# Mutating a minibinder against a bacterial MaoC-like domain-containing protein

Target sequence: MSLNASDLKEGTTHSARLVEDLKRTQIVQYAGSSGDYNPIHTDELFATQAAGYPGVFAHGMLTMGMTGKMLTDYVGDGRLTKFGVRFTNQVWPGDDLDSTATFENMEDVDGETLANFEVTTINQDGAVVLKGYAQARVD

Starting minibinder: DDVDLLGAFVERTFEPLGDRLRVTVKTDRDRVVFPIPGGTVDEENNVIELPAKDYPRAFFLHLR

Modelled complex:
């Protein structure tokens, strides 16, 4: 499925629930798939006793990856050309995450139409955990 | 430190090259590039190349 330029106008948004009740085991699985085994994400005793956090928390890149999946599901596989974020809060086990892409404008680059989006991911309390932008080829 | 990304900026730019995908990473941290299974890493230029079918889905094979 690919996104058509004719479906995008000022104010067009796409939202998705990324995860409900994020599990510690999902964080551990991401550690395995990404190769990032840092114990602040995977070892509760280390996170609390050595590093001083309230517990383990999700890799920022896991949250970016879940947001990226929403974007690729929306714009189509292979269409995403740019995806940038700033991480603004930790994501904890138990969190629910929702993400929204908001269409901003289009531009023509080398004969291709690129749509630009603002991207925001929030937790169950409405706190922003990442915010940024994405760019995708559209038909 | 560098592993806690709170406050960090990360940008990925995706360039399809046939059945491969070139990903360029830009960040305000010293080291944010993580290994991606099946990817070839060019650390000098902060570029990762991987089979196009796997990115970004490689991070979420278990989350489909």
């Amino acid at each position: 499925m690919s996104l058509n330029a004719s479906d995008l106008k000022e104010g067009t948004t796409h939202s998705a629930r990324l995860v409900e009740d994020l599990k510690r085991t999902q964080i551990v699985q991401y550690a395995g798939s990404s190769g990032d085994y840092n114990p602040i994400h995977t070892d509760e005793l280390f996170a609390t006793q050595a590093a001083g956090y309230p517990g383990v928390f999700a890799h920022g890149m896991l949250t970016m990856g879940m947001t990226g999946k929403m974007l690729t599901d929306y714009v189509g596989d292979g269409r995403l050309t740019k995806f940038g974020v700033r991480f603004t809060n930790q994501v904890w086990p138990g969190d629910d995450l929702d993400s929204t892409a908001t269409f901003e404008n289009m531009e023509d680059v080398d004969g291709e139409t690129l749509a630009n989006f603002e991207v925001t991911t929030i937790n169950q309390d409405g706190a922003v955990v990442l915010k940024g932008y994405a760019q995708a080829r559209v038909d | 430190d560098d592993v806690d990304l709170l406050g960090a900026f990360v940008e990925r730019t995706f360039e399809p090259l046939g059945d491969r995908l070139r990903v360029t990473v830009k960040t305000d941290r010293d080291r944010v590039v993580f290994p991606i299974p099946g990817g070839t890493v060019d650390e000098e230029n902060n570029v990762i190349e991987l089979p196009a079918k796997d990115y970004p889905r490689a991070f979420f094979l278990h989350l489909r």

All structures and binding effects here were predicted from computer models, not measured.

## Variant 1: E11M+P16A

Predicted affinity fell far below that of the starting design. Binder E11 had rested against target K82, G84 and Y133 and hydrogen-bonded to Y133, while binder P16 only grazed target R137. Methionine cannot replace that polar bond, but the variant could not be placed reliably, so the cause remained uncertain.

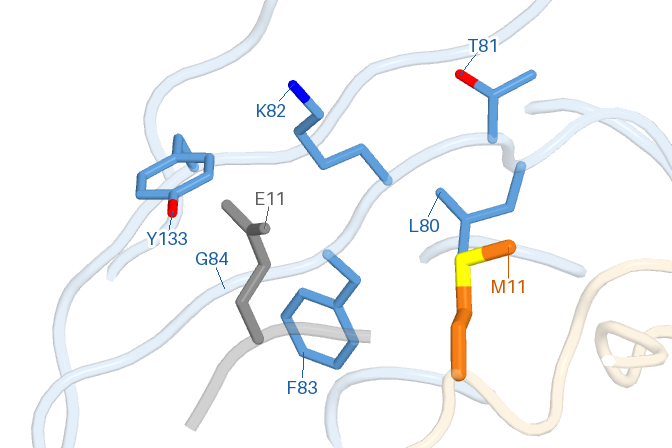
E11M overlaid on the earlier pose, with the old side chain gray, the new one orange and target residues, including K82, G84 and Y133, blue. Each close-up shows one of several predicted models, with close polar atoms joined by dashes; some don't hold up in repeat predictions, and the text doesn't count them.

## Variant 2: F14V+R57K

This pair scored about level with the start, which remained the current lead. On the binder's first strand, V14 kept the backbone hydrogen bond to target T81 but lost phenylalanine's packing against L80 and T81. Binder position 57 made no lasting contact either way. New contacts from binder Y55 and H62 may have compensated.

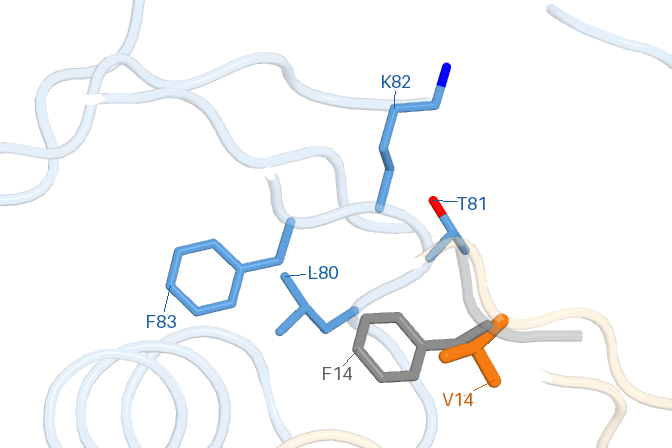
F14V beside target L80, T81, K82 and F83.

## Variant 3: F9D+V10S

These mutations were predicted to impair binding. Binder V10 had nestled against target M61, M64 and F87, whereas serine kept only the backbone pairing with V85. Binder D9 traded contact with target Y133 for a salt bridge to R86, which lost its bonds to binder G7 and D28. A small polar residue probably suited the hydrophobic patch poorly.

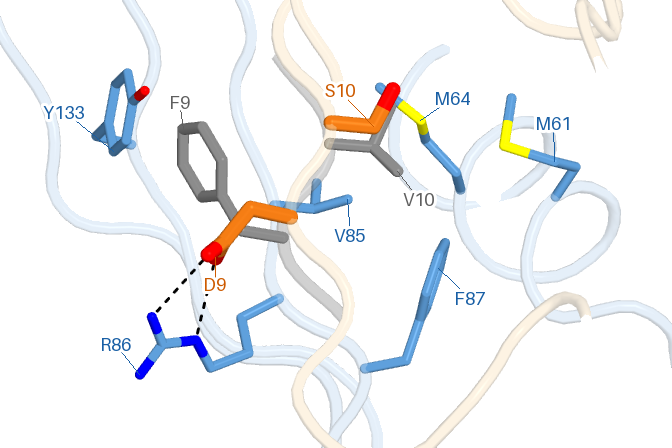
F9D and V10S with target M61, M64, R86, F87 and Y133.

## Variant 4: R12L+P37E

Predicted affinity was essentially unchanged, and neither mutation was kept. Binder L12 preserved the backbone pairing with target F83 and added a nonpolar contact with M64. In a binder loop, E37 lost proline's faint touch on target S33. The leucine looked chemically well matched, but the pair brought no net gain.

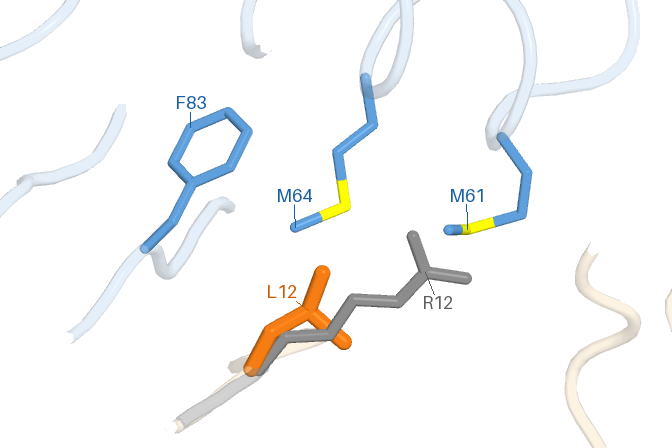
R12L near target M61, M64 and F83.

## Variant 5: V3L+D4A

The variant scored about the same as the current lead and was set aside. In the binder's N-terminal loop, alanine gave up D4's hydrogen bonds to target Y53 and Q90 and its contact with F57. Binder L3 moved from target N38 to Y53, adding packing and a backbone hydrogen bond that perhaps offset the loss.

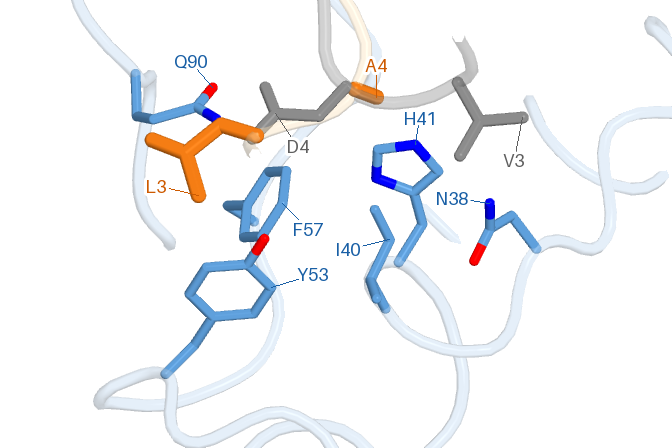
V3L and D4A among target N38, Y53, F57 and Q90.

## Variant 6: F9R+R12L

This combination was predicted to improve binding and became the current lead. Binder L12 again reached target M64, and binder V32 and P35 gained contacts with target M61 and S33/S34, respectively. Binder R9 left target Y133 for the like-charged R86, which lost its bonds to binder G7 and D28. Those changes around R86 hardly explained a gain, making leucine the more plausible contributor, although it had brought no benefit alongside P37E.

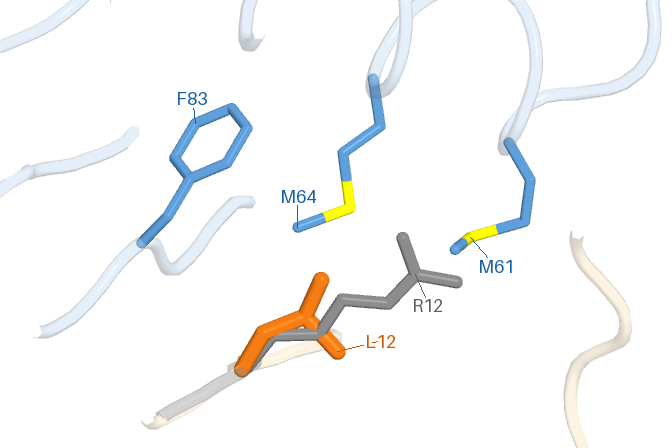
R12L with target M61, M64 and F83.

## Variant 7: F14R+P56L

Predicted affinity fell relative to the new lead. Binder R14 hydrogen-bonded to the backbone of target G78 and L80 but lost phenylalanine's contact with K82. In the binder helix, P56 had sat against target T72 and D77, whereas leucine only brushed T72. The added polar bonds apparently did not make up for the lost packing.

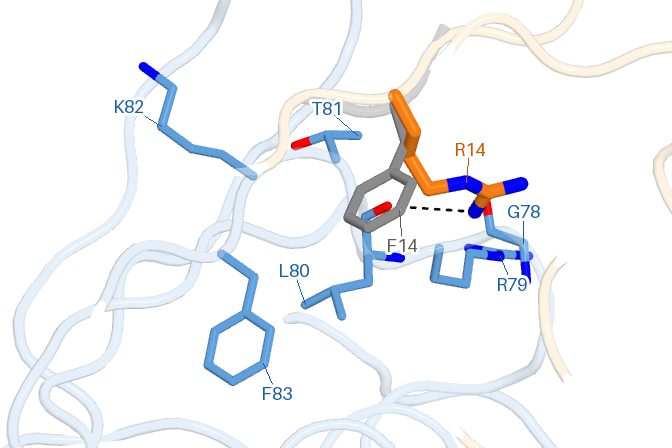
F14R beside target G78, L80, T81 and K82.

## Variant 8: L6Y+F14Y

The two tyrosines were expected to hurt. Binder Y6 stayed against target T88 and N89 but lost Q90, while binder Y14 kept all of phenylalanine's contacts. Binder P35 also left target S33. These modest changes did not clearly explain the drop.

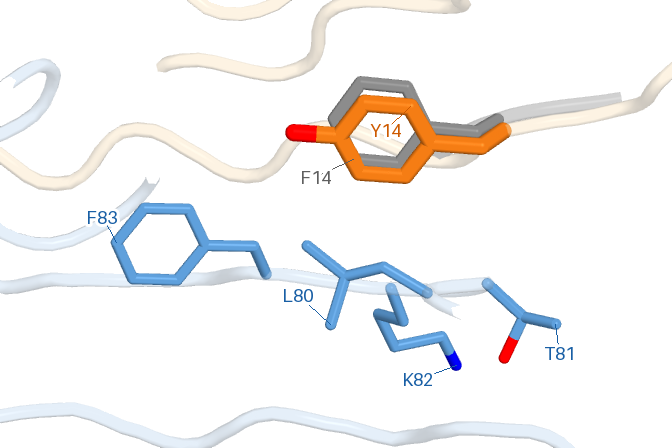
F14Y next to target L80, T81 and K82.

## Variant 9: V32Y+Y55L

This variant scored below the current lead. On the binder's third strand, Y32 touched target M61 just as valine had, so the larger ring found no new partner. In the binder helix, L55 lost tyrosine's contact with target G78, possibly because it lacked the reach.

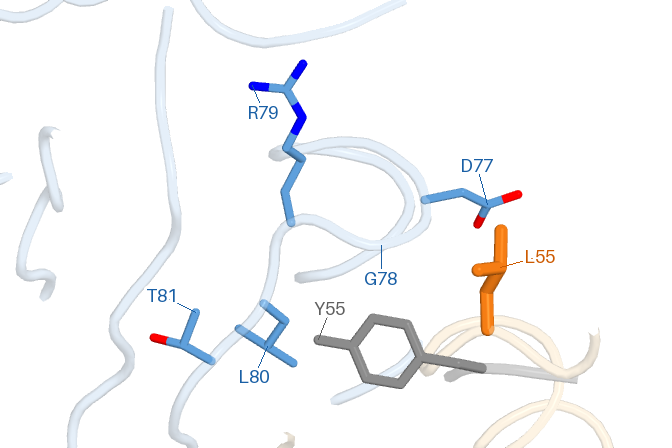
Y55L near target D77, G78 and R79.

## Variant 10: F14Q+R64Q

Binding was predicted to weaken. Binder Q14 gained a hydrogen bond to the backbone of target L80 but lost contact with K82. At the binder's C-terminus, R64Q removed only a marginal contact with target Q29. As with arginine at position 14, an extra backbone-directed bond came with no overall benefit.

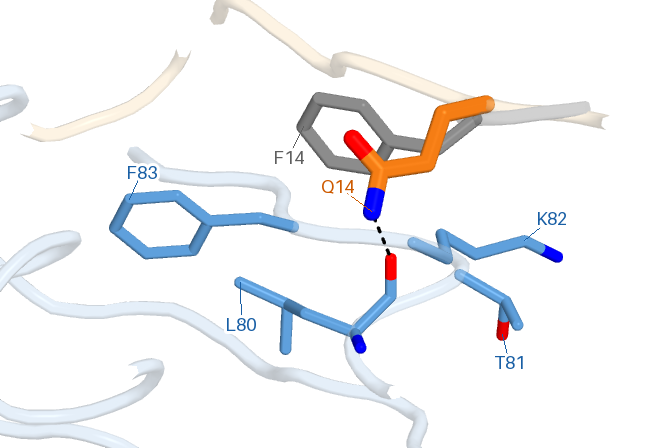
F14Q alongside target L80, T81 and K82.

## Variant 11: L61I+H62R

Predicted affinity rose, and both mutations entered the current lead. Binder L61 had made no stable contact, but I61 lay against target M61. Binder H62 had only skimmed target Q29, whereas R62 met D36, an acidic neighbor that should suit arginine.

The pose also shifted. Binder F59 gained contact with target M64 and a backbone hydrogen bond to Y30, while binder L5, V32 and F34 left target M61. The gain may have come from this rearrangement as much as from either side chain.

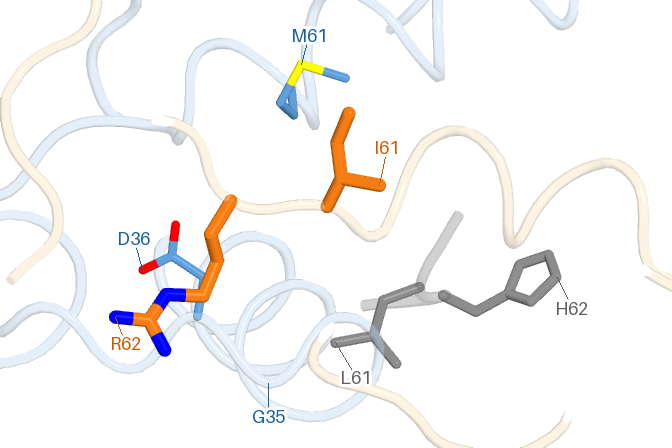
L61I and H62R with target G35, D36 and M61, the old binder overlaid on the new pose.

## Variant 12: L6Q+E11Y

This pair was expected to hurt binding. Binder Q6 hydrogen-bonded to target Q90 and the T88 backbone but lost leucine's contact with N89. Binder Y11 still touched target G84 and Y133, yet lacked glutamate's hydrogen bond to Y133 and its contact with K82. An acid probably fitted better beside that lysine.

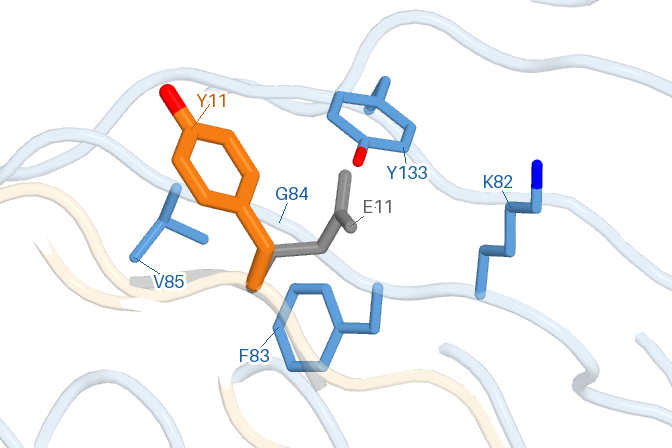
E11Y near target K82, G84 and Y133.

## Variant 13: L6M+L12K

The result scored below the current lead. Binder M6 kept target T88 and N89 and added Q90, while binder K12 retained the M64 contact and F83 backbone pairing. However, lysine brought a charge near a hydrophobic patch, and binder F59 moved from target Y30 and M64 toward G68 and L80. Either could have been costly.

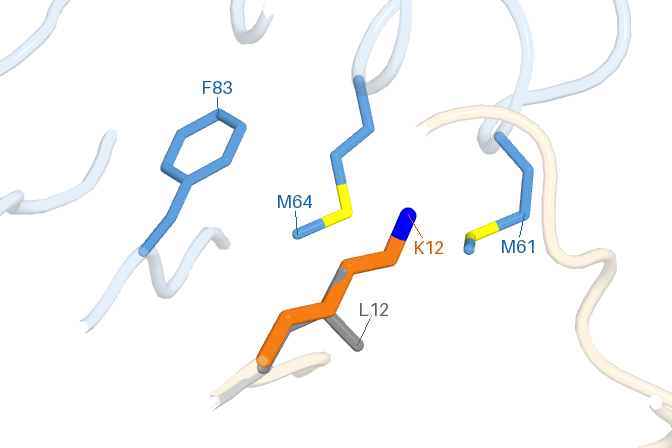
L12K beside target M61, M64 and F83.

## Variant 14: R9F+F59L

These mutations were predicted to impair binding. Binder F9 left target R86 and returned to Y133. In the binder helix, F59 had contacted target M64, G65 and F83 and made a backbone hydrogen bond to Y30, but leucine held none of these. The pose shifted, and binder F60 lost target Y30 and S33, suggesting that the ring at 59 had helped seat the helix.

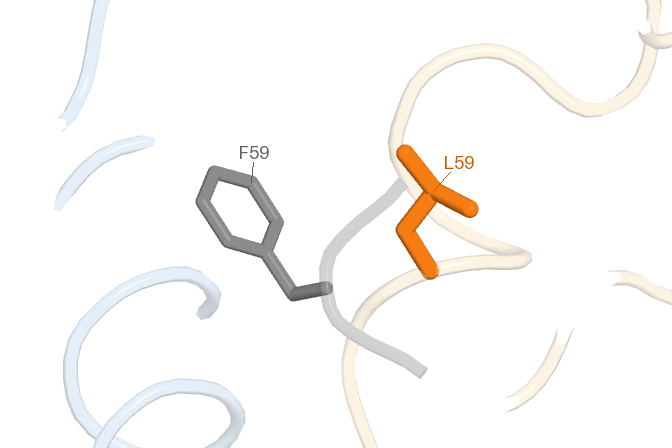
F59L with the old binder overlaid on the new pose and no target residue close enough to be drawn.

## Variant 15: L6A+E11Y

Predicted affinity fell sharply. Binder Y11 again lacked the target K82 contact and Y133 hydrogen bond. Binder A6 lost target T88 and N89 and only grazed F87 and Q90. Since this differed from the less damaging L6Q+E11Y only at position 6, the extra cost pointed to alanine, probably too short to cover that target loop.

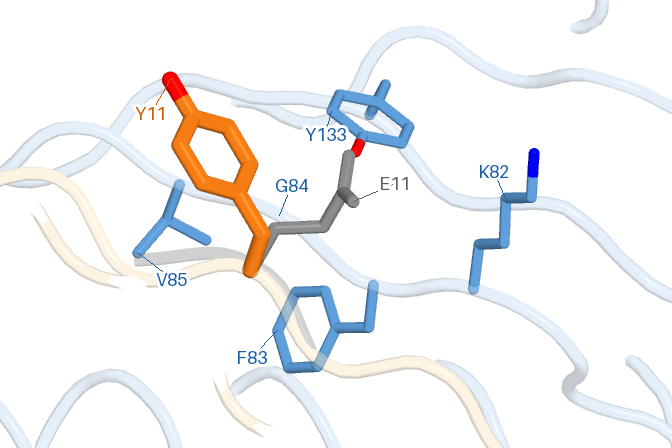
E11Y with target K82, G84 and Y133.

## Variant 16: R9F+I36P

This pair scored above the current lead and was kept. Binder F9 again exchanged a like-charge encounter with target R86 for aromatic contact with Y133, and binder L6 regained target Q90. Binder position 36 made no persistent contact before or after, though proline may have stiffened its loop. The contrast with R9F+F59L suggested that losing F59 had driven that decline, but the credit here could not be divided.

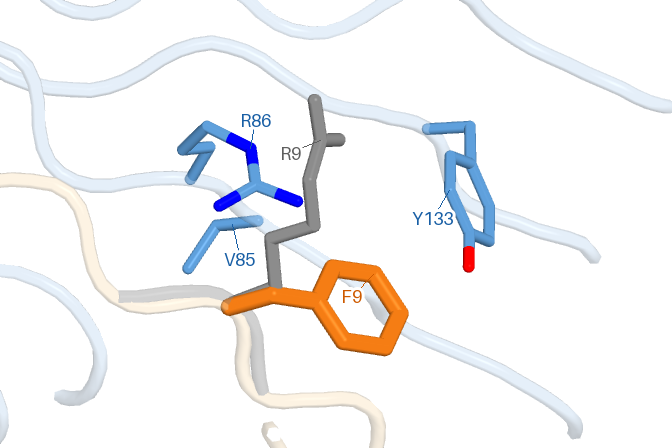
R9F near target V85, R86 and Y133.

## The final design

Variant 16 was the best overall, with a confidently modelled interface and predicted binding far better than at the start. It carried R12L+I36P+L61I+H62R, with position 9 back to phenylalanine.

Final sequence: DDVDLLGAFVELTFEPLGDRLRVTVKTDRDRVVFPPPGGTVDEENNVIELPAKDYPRAFFIRLR

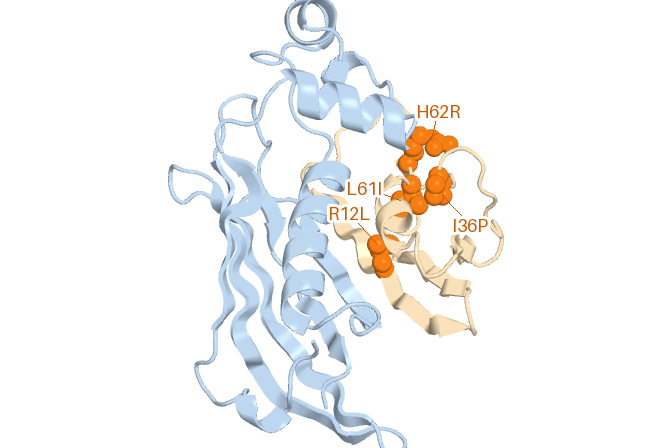
The final complex, with the target pale blue, the binder pale orange and side chains that differ from the start as orange spheres.

## What the predictions favor for this target

The predictions favor a binder strand paired with the target's T81–F87 backbone. On one face, nonpolar binder V10 and L12 meet the patch formed by target M61, M64 and F87. On the other, aromatic F9 and acidic E11 meet target Y133, with E11 also beside K82. Binder position 6 appears to need leucine-like bulk against target T88–Q90. Phenylalanine suits binder position 14, although valine was tolerated in one pair.

Beyond the strand, the models favor aromatic binder F59 against target M64, G65 and F83, with F60 against Y30, S33 and S34. They also favor hydrophobic binder I61 on target M61 and basic R62 near target D36. Binder D4 hydrogen-bonds to target Y53 and Q90, but was replaceable alongside V3L.

The changes to avoid, by these predictions, are polar residues at binder positions 10 and 12, loss of E11, smaller side chains at 6, 55 or 59, and trading packing for hydrogen bonds at 14. Because mutations came in pairs, most of these single-position preferences remain inferences.